Editing a minibinder against an Mrr domain-containing protein

A loop tyrosine stands out in this site, with two helices of the starting binder gathered around it. It belongs to the target, a type IV restriction endonuclease Mrr domain-containing protein from Methanomicrobiales, whose sequence here may cover only one domain. All structures and binding effects described below are computed predictions, not measurements.

Target sequence: MYDSLFDITIKRVQSWSPEREYPKEPDYSDDLWRFLSQRISSATVTRDDKNDKKGLDLGIRQDSMYGIRSVGIELKRNFKSARGLKELVGQLETKGRHYDDIIILFIGETSNNMIVKTREWIRGKADPITGISSKHYKIIIKGSKIP

Starting minibinder, 88 residues: SIIEAAKAAYRSGDPREAVRRVAARLRAEYIRRALQADPFDDEAQAELRSLRDIIQDLQGILQRNANSSDETIRQYLQHLINELEAAQ

Folding the sequences together gives this model.
Amino acid sequence: MYDSLFDITIKRVQSWSPEREYPKEPDYSDDLWRFLSQRISSATVTRDDKNDKKGLDLGIRQDSMYGIRSVGIELKRNFKSARGLKELVGQLETKGRHYDDIIILFIGETSNNMIVKTREWIRGKADPITGISSKHYKIIIKGSKIP
Amino acid sequence: SIIEAAKAAYRSGDPREAVRRVAARLRAEYIRRALQADPFDDEAQAELRSLRDIIQDLQGILQRNANSSDETIRQYLQHLINELEAAQ
Repeated sequence: MYDSLFDITIKRVQSWSPEREYPKEPDYSDDLWRFLSQRISSATVTRDDKNDKKGLDLGIRQDSMYGIRSVGIELKRNFKSARGLKELVGQLETKGRHYDDIIILFIGETSNNMIVKTREWIRGKADPITGISSKHYKIIIKGSKIP
Repeated sequence: SIIEAAKAAYRSGDPREAVRRVAARLRAEYIRRALQADPFDDEAQAELRSLRDIIQDLQGILQRNANSSDETIRQYLQHLINELEAAQ
């Protein structure tokens, strides 16, 4: 079996660097969308948050003869506050339902405390007893090394 | 191995039931491994996802072929076997 769509997407996001510093968080989502669209040829990459379907920042979907696989990406810039965590969890619990697996991507100045709390939330969701359809999560952290 | 199990299902006189049994066995294995795996252990999680994808493909064969002939199920299964062999 080829690498899962999730693992392919993780590898590409890990290799991503924004082309420049942007003033707004959605500009980083646009940059990532362009990057992934060029580098995941087996799938369709969309800005789902701009779609009428109201998804996460990005959706990656691969159609095969056996079914459809999907990955969602939620990007957070300068994630440092309990309010930001509550917003993230709300988005994951609602919009995240549309995806098999989810990448949580932190860029800029990310608080270690907020990363730890996000990991704690993920541990509460990783329930292998609910079966194969259980969602996998990956946290990817990008520093603020962009000029 | 998973490839050997898929090939045995291909040769079975009842390939639909054979696919169902292989998927069930692999799902039991997935659950056993997942109960012991740290969700932040990248290698363990990648292995679980690989196994999950194979299970989902087998289940997809069953779902898309609920009213299909045995020959059609064998065709789907041959395609999966080919993909598994290419990946090793």

Target residues are labelled as such; all others are the binder's. The tyrosine, target Tyr66, meets binder helices 3 and 4. Helix 3 also pairs charges with target Asp7, Arg69, Asp101 and Lys138, and the loop before it rests against the target helix bearing Arg119, Ile122 and Arg123.

Mutant 1. For this binder, leucine in place of Arg27, lysine in place of Ala46, glutamate in place of Arg49 and valine in place of Ile54 are together predicted to hinder binding greatly. The mutant cannot be placed reliably on the target, so its contacts are unknown. In the starting design, Arg49 on helix 3 lies against target Phe6, hydrogen-bonds to target His136 and forms a salt bridge with target Asp7. Reversing its charge is a plausible cause, though not an isolated one. The starting design stays.

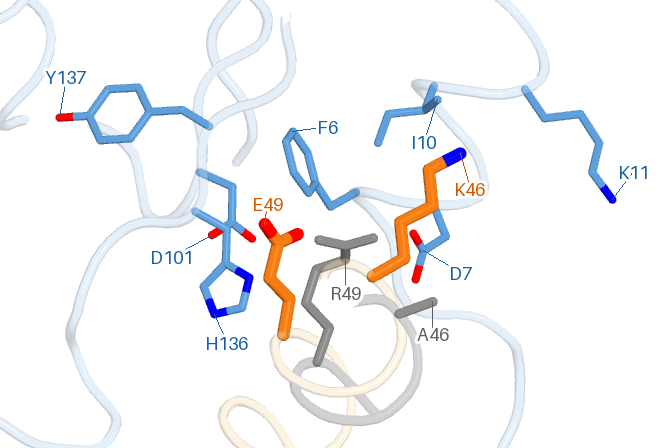
Glutamate in place of Arg49 and lysine in place of Ala46, laid onto the earlier pose near target Phe6, Asp7 and His136, with old side chains gray, new ones orange and target residues blue. In every panel, a dashed line is a polar contact in that particular model; the text follows the consensus of the predictions, so the two can differ.

Mutant 2. With methionine in place of Ala34, aspartate in place of Phe40, methionine in place of Tyr76 and phenylalanine in place of Leu80, predicted binding moves downward. Both helix 4 replacements keep their contacts around target Tyr66, and Met34 reaches target Ser133. In the loop, however, Phe40 covers target Arg119, Ile122 and Arg123, whereas aspartate only grazes the last. That lost packing may explain the decline. None of the edits is kept.

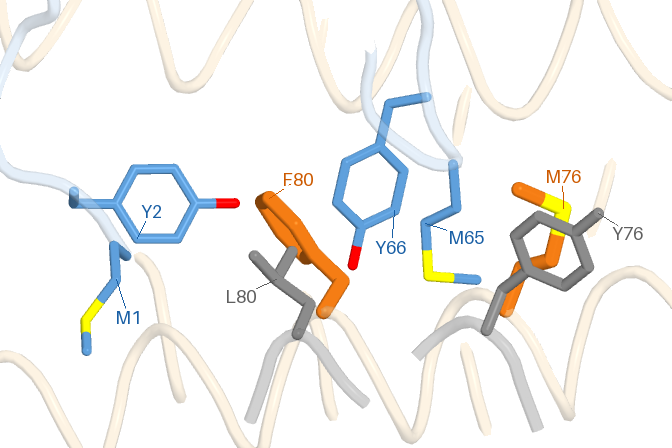
Phenylalanine in place of Leu80 and methionine in place of Tyr76, with target Met65 and Tyr66.

Mutant 3. Leucine in place of Gln56 vs. the best design so far: stronger predicted binding. The glutamine on helix 3 hardly reaches target Arg69, while leucine lies against it and adds a backbone hydrogen bond. An arginine has a hydrocarbon stem that can accept a nonpolar partner, and this fit seems to outweigh the loss of the salt bridge from Asp53 to the same residue. Leu56 is carried forward.

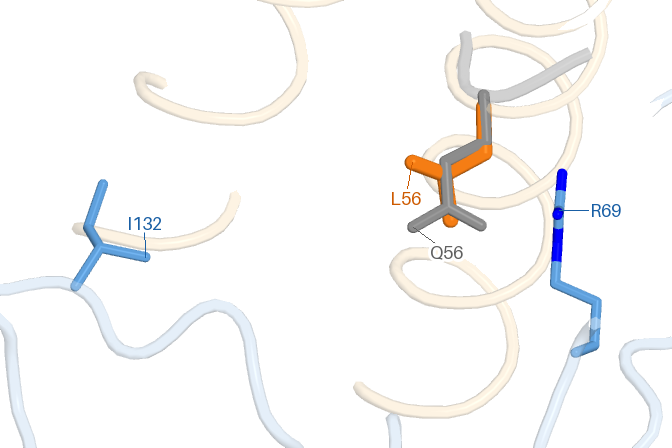
Leucine in place of Gln56, with target Arg69 and Ile132.

Mutant 4. For this binder, asparagine in place of Asp57 is predicted to be binding-neutral. On helix 3, a salt bridge to target Arg69 becomes a hydrogen bond, while the hydrogen bond to target Tyr2 and the contact with target Tyr66 survive. A neutral polar group apparently serves as well as a charge here. Asp57 stays.

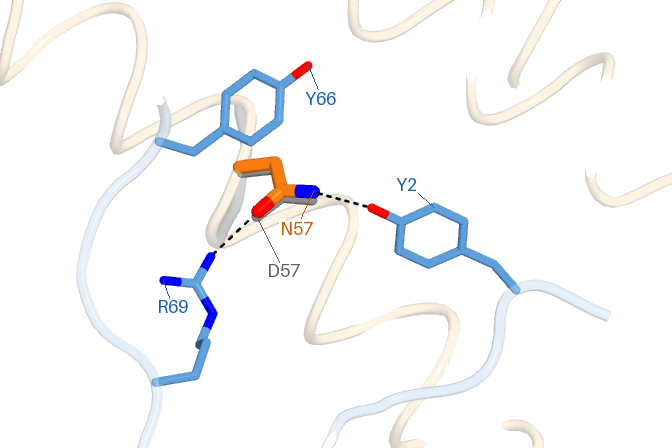
Asparagine in place of Asp57, with target Tyr2, Tyr66 and Arg69.

Mutant 5. With asparagine in place of Tyr76, predicted binding shows no clear movement. The smaller side chain on helix 4 still touches target Met65, which suggests that this contact does not need an aromatic ring. The edit is not adopted.

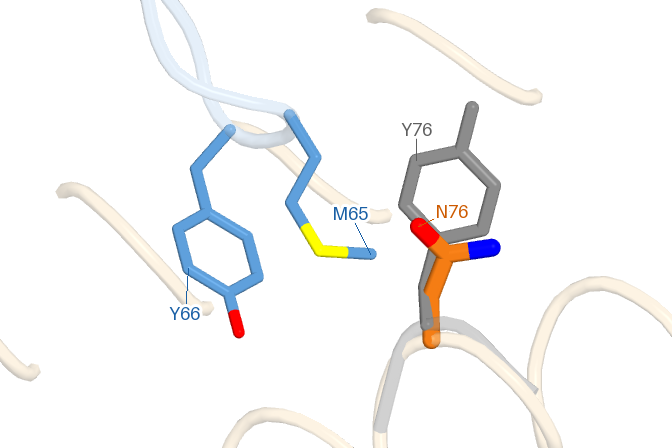
Asparagine in place of Tyr76, with target Met65 and Tyr66.

Mutant 6. Serine in place of Asp42, threonine in place of Ser50, serine in place of Asp53 and leucine in place of Ile54 vs. the best design so far: weaker predicted binding. All four lie on helix 3. Ser42 cannot maintain the salt bridge to target Lys138, and Thr50 lacks the serine's hydrogen bond to the backbone of target Tyr2. Positions 53 and 54 keep their partners, but Gln45 and Arg49 lose their hydrogen bonds to target His136. Any of these losses could contribute, and the set is dropped.

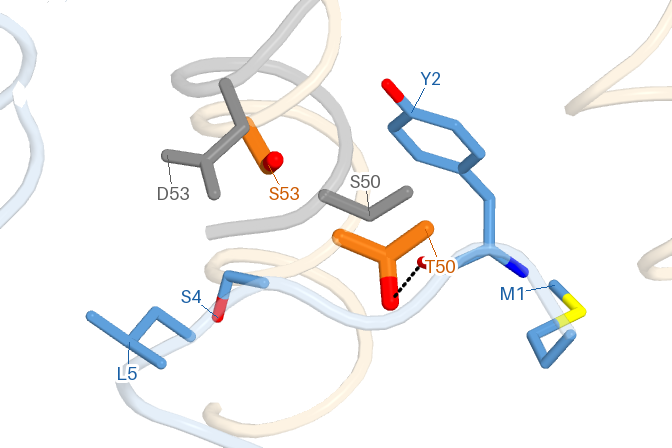
Serine in place of Asp53 and threonine in place of Ser50, with target Met1, Tyr2 and Ser4.

Mutant 7. Leucine in place of Ile31, arginine in place of Ser50, histidine in place of Leu80 and methionine in place of Leu84 together hinder modelled binding. His80 preserves the contacts with target Tyr66, and Leu31 only brushes the target. Arg50 gives up the serine's hold on target Met1 and Tyr2, and positions 53, 54 and 84 also let go of that tyrosine. A looser grip on the target's N-terminus is the likely cost. The edits are discarded.

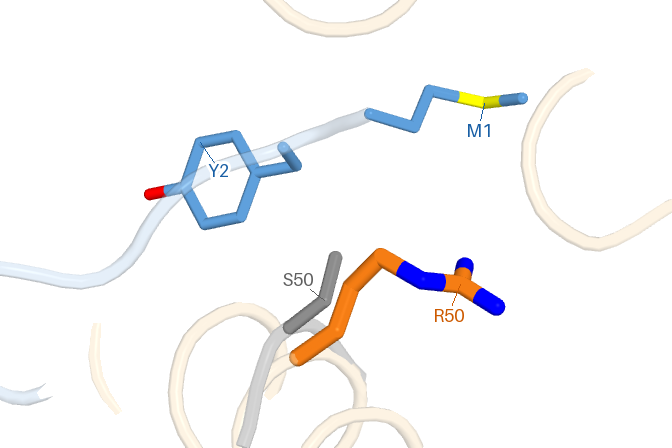
Arginine in place of Ser50, with target Met1 and Tyr2.

Mutant 8. With glutamine in place of Phe40, predicted binding moves sharply downward. The ring spans target Arg119, Ile122 and Arg123, but glutamine finds no lasting contact, and nearby Asp38 loses its salt bridge to target Arg123. This single edit suggests that a large nonpolar face on the isoleucine and the arginine stems anchors the loop. Phe40 stays.

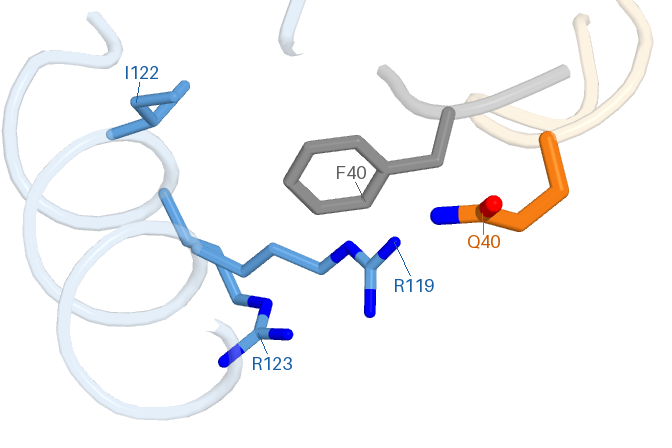
Glutamine in place of Phe40, with target Arg119, Ile122 and Arg123.

Mutant 9. Aspartate in place of Ala46 vs. the best design so far: far weaker in the prediction. Alanine on helix 3 sits just within reach of target Asp7. Aspartate gains contact with target Met1 but brings two negative charges together, and Arg49 loses its hydrogen bond to target His136. Repulsion is the probable cause, and Ala46 stays.

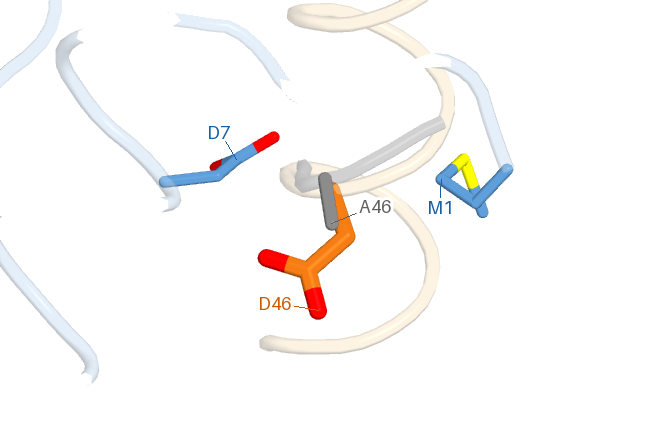
Aspartate in place of Ala46, with target Met1 and Asp7.

Mutant 10. For this binder, leucine in place of Ile31, glutamine in place of Asp38, glutamate in place of Pro39 and tyrosine in place of Leu80 are predicted to hinder binding severely. The salt bridge to target Arg123 passes from position 38 to 39, Leu31 meets target Ile129, and Tyr80 hydrogen-bonds to target Tyr2. Yet the unedited Phe40 leaves its whole patch, perhaps because the loop needs the rigid proline to present the ring. Nothing is carried forward.

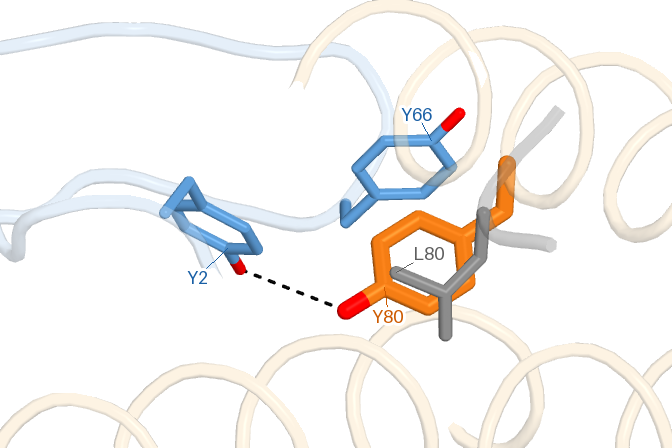
Tyrosine in place of Leu80, with target Tyr2 and Tyr66.

Mutant 11. With glutamate in place of Asp53, predicted binding moves upward. Both acids rest on target Tyr2 and Ser4, but glutamate also forms the salt bridge to target Arg69 that this position has lacked since Leu56 came in. Its extra methylene probably supplies the reach. Glu53 is kept, although Leu56 loses its backbone hydrogen bond.

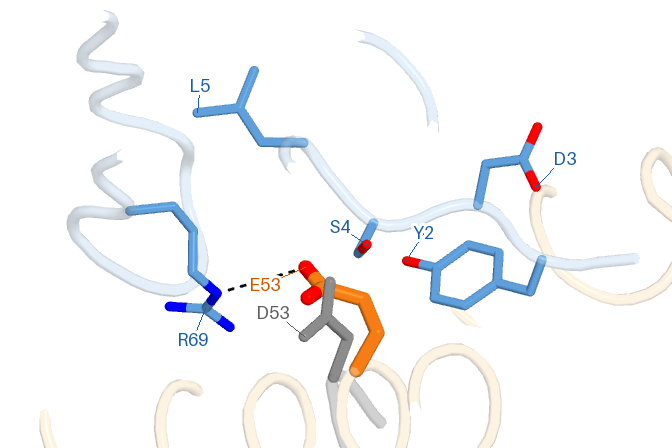
Glutamate in place of Asp53, with target Tyr2, Ser4 and Arg69.

Mutant 12. For this binder, lysine in place of Gln63 is computed to be binding-neutral. Neither side chain at this helix 3 position makes a sustained contact with the target, so the new charge presumably has nothing to act on. Gln63 stays.

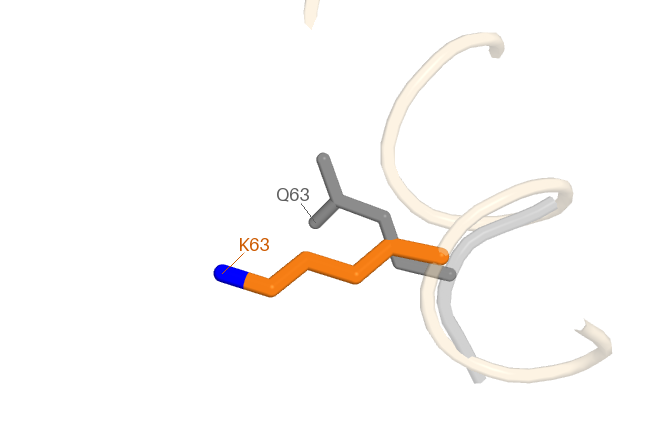
Lysine in place of Gln63, with no target residue near enough to be drawn.

Mutant 13. With leucine in place of Arg64, predicted binding stays about level. Arginine on helix 3 forms a salt bridge with target Asp63 and a hydrogen bond to the backbone of target Ser64. Leucine exchanges both for packing against target Tyr66, apparently an even trade. The edit is not adopted here.

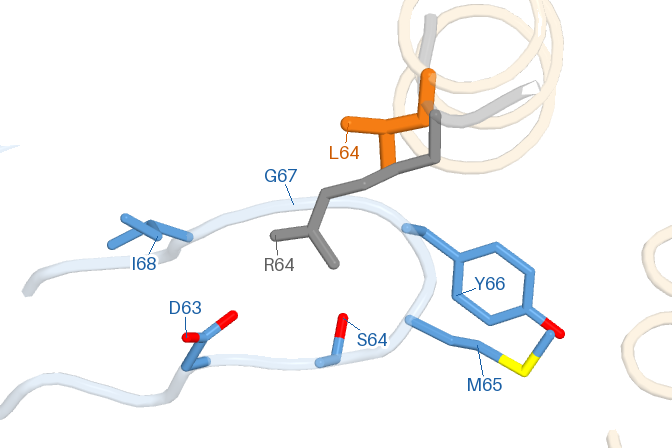
Leucine in place of Arg64, with target Asp63, Ser64 and Tyr66.

Mutant 14. With arginine in place of Asp57, the direction of computed binding is downward. Contacts with target Tyr2 and Tyr66 persist, but the link to target Arg69 disappears. Since asparagine is tolerated, the trouble is probably less the missing negative charge than a positive group that cannot pair with that arginine. Asp57 stays.

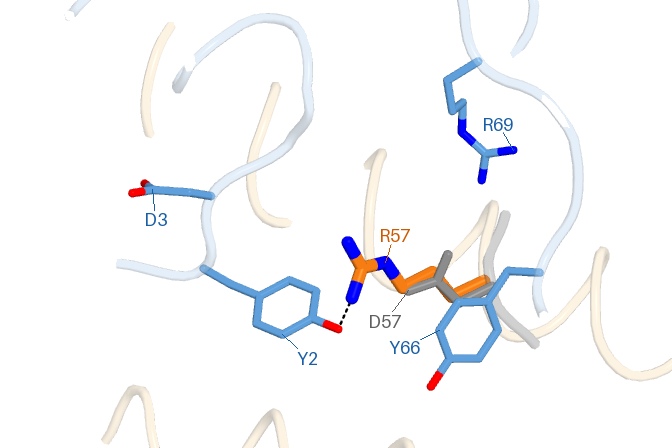
Arginine in place of Asp57, with target Tyr2, Tyr66 and Arg69.

Mutant 15. Isoleucine in place of Glu83 vs. the best design so far: roughly equivalent predicted binding. Glutamate on helix 4 hydrogen-bonds to target Tyr2 and Tyr66. Isoleucine instead leans on the first, while Tyr76 picks up the second, so the new contacts may offset the lost bonds. Glu83 stays.

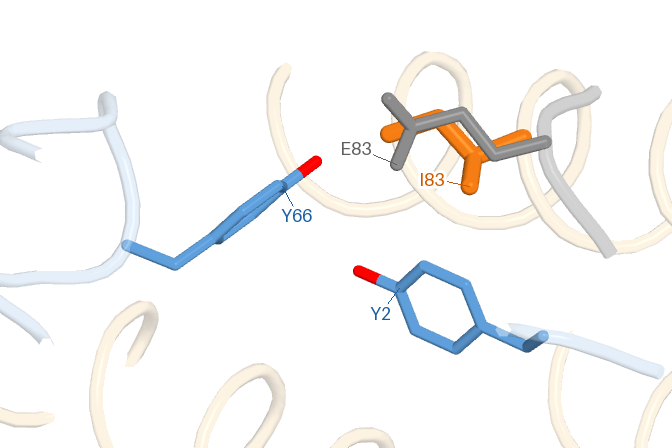
Isoleucine in place of Glu83, with target Tyr2 and Tyr66.

Mutant 16. Leucine in place of Arg27, tyrosine in place of Pro39, alanine in place of Ile61 and threonine in place of Arg64 together greatly hinder predicted binding. Leu27 and Ala61 keep their partners, but Tyr39 shifts from target Arg123 to target Ile122, Ala126 and Tyr137, and Thr64 loses touch with the target. Leu80 and Glu83 also lose contacts with target Tyr66. Both ends of the interface change, so the cause cannot be assigned. The set is dropped.

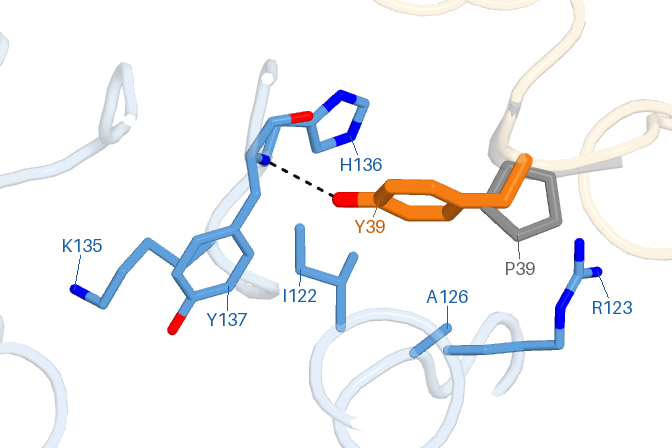
Tyrosine in place of Pro39, with target Ile122, Arg123, Ala126 and Tyr137.

Mutant 17. With leucine in place of Ala46, asparagine in place of Asp57, leucine in place of Arg64 and lysine in place of Tyr76, predicted binding moves upward. Leu46 settles against target Asp7, which alanine only skims. Asn57 hydrogen-bonds to target Tyr2 and Arg69, Leu64 trades its position's polar links for target Tyr66, and Lys76 keeps the contact with target Met65. The edits at 57 and 64 are each neutral alone, making Leu46 a plausible contributor, but no mutant isolates it. All four are carried forward.

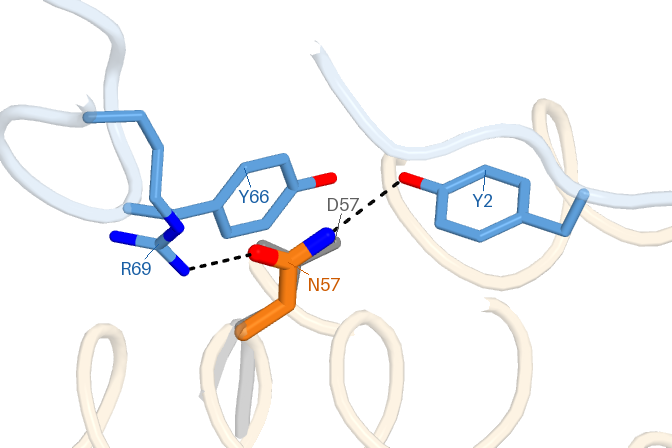
Asparagine in place of Asp57, with target Tyr2, Tyr66 and Arg69.

Mutant 18. Histidine in place of Leu46, valine in place of Asn57, valine in place of Ile61 and methionine in place of Leu80 vs. the best design so far: much weaker modelled binding. His46 adds a hydrogen bond to target Asp3, but Val57 cannot make the asparagine's bonds to target Tyr2 and Arg69. Positions 61 and 80 both come away from target Tyr66, and Glu53 loses its salt bridge. These losses probably act together. No edit is kept.

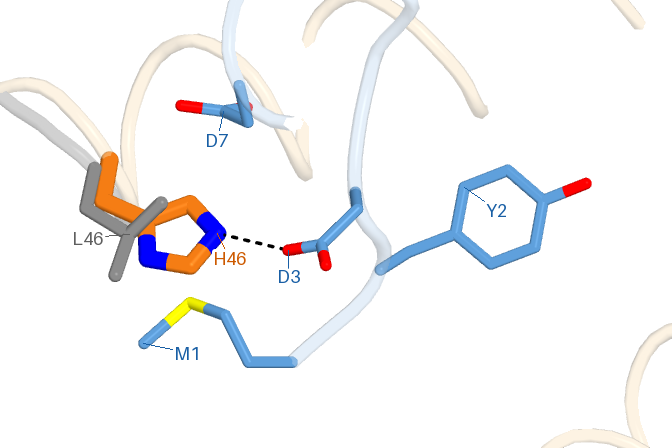
Histidine in place of Leu46, with target Met1, Asp3 and Asp7.

Mutant 19. For this binder, glutamate in place of Gln45, glycine in place of Leu46, glycine in place of Leu56 and asparagine in place of Ala87 are predicted to hinder binding. Glu45 gains a hydrogen bond to target His136 and Gly56 a backbone one to target Arg69, while Asn87 loses one to the backbone of target Met1. The glycines remove the leucines' packing on target Asp7 and Arg69 and may also loosen helix 3. The set is discarded.

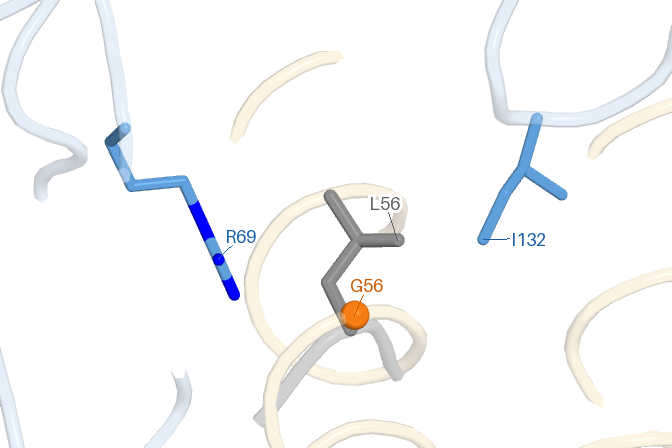
Glycine in place of Leu56, with target Arg69 and Ile132.

The best design overall is mutant 17, which differs from the start by Leu46, Glu53, Leu56, Asn57, Leu64 and Lys76. It is predicted to bind far better than the starting design, through a confidently modelled interface.

Final sequence: SIIEAAKAAYRSGDPREAVRRVAARLRAEYIRRALQADPFDDEAQLELRSLREIILNLQGILQLNANSSDETIRQKLQHLINELEAAQ

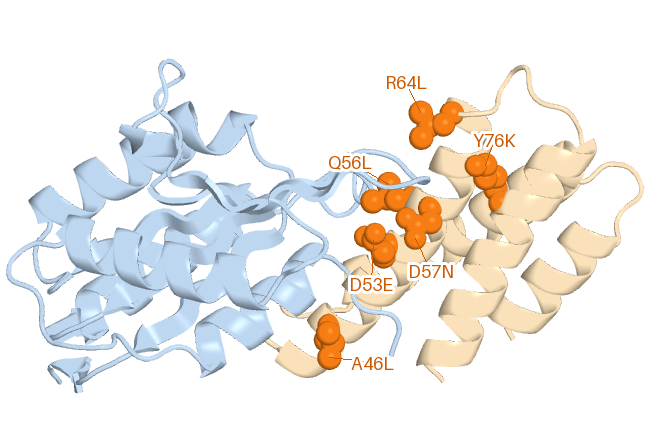
The final complex, with the target pale blue, the binder pale orange and side chains that differ from the start as orange spheres.

The predictions favor a binder that holds both ends of this site. At one end, the aromatic Phe40 covers target Arg119, Ile122 and Arg123, next to Pro39 and the salt bridge from Asp38. At the other, nonpolar Ile61 and Leu80 meet target Tyr66, while Ser50, Ile54, Leu84 and Ala87 gather around target Tyr2, though the evidence for these comes only from combined edits.

Between them, the predictions favor surrounding target Arg69 with a long acid at 53, a leucine at 56 and a hydrogen-bond acceptor at 57. Asp42, Arg49 and Arg52 complement the charges of target Lys138, Asp7 and Asp101, respectively, and a nonpolar side chain appears to suit 46. Positions 63, 64, 76 and 83 tolerate the single replacements tried. The clearest things to avoid are a polar residue at 40, an acid at 46 beside target Asp7 and a positive charge at 57 beside target Arg69. Combined edits also caution against reversing the charge of Arg49, replacing Pro39 or putting glycine into helix 3.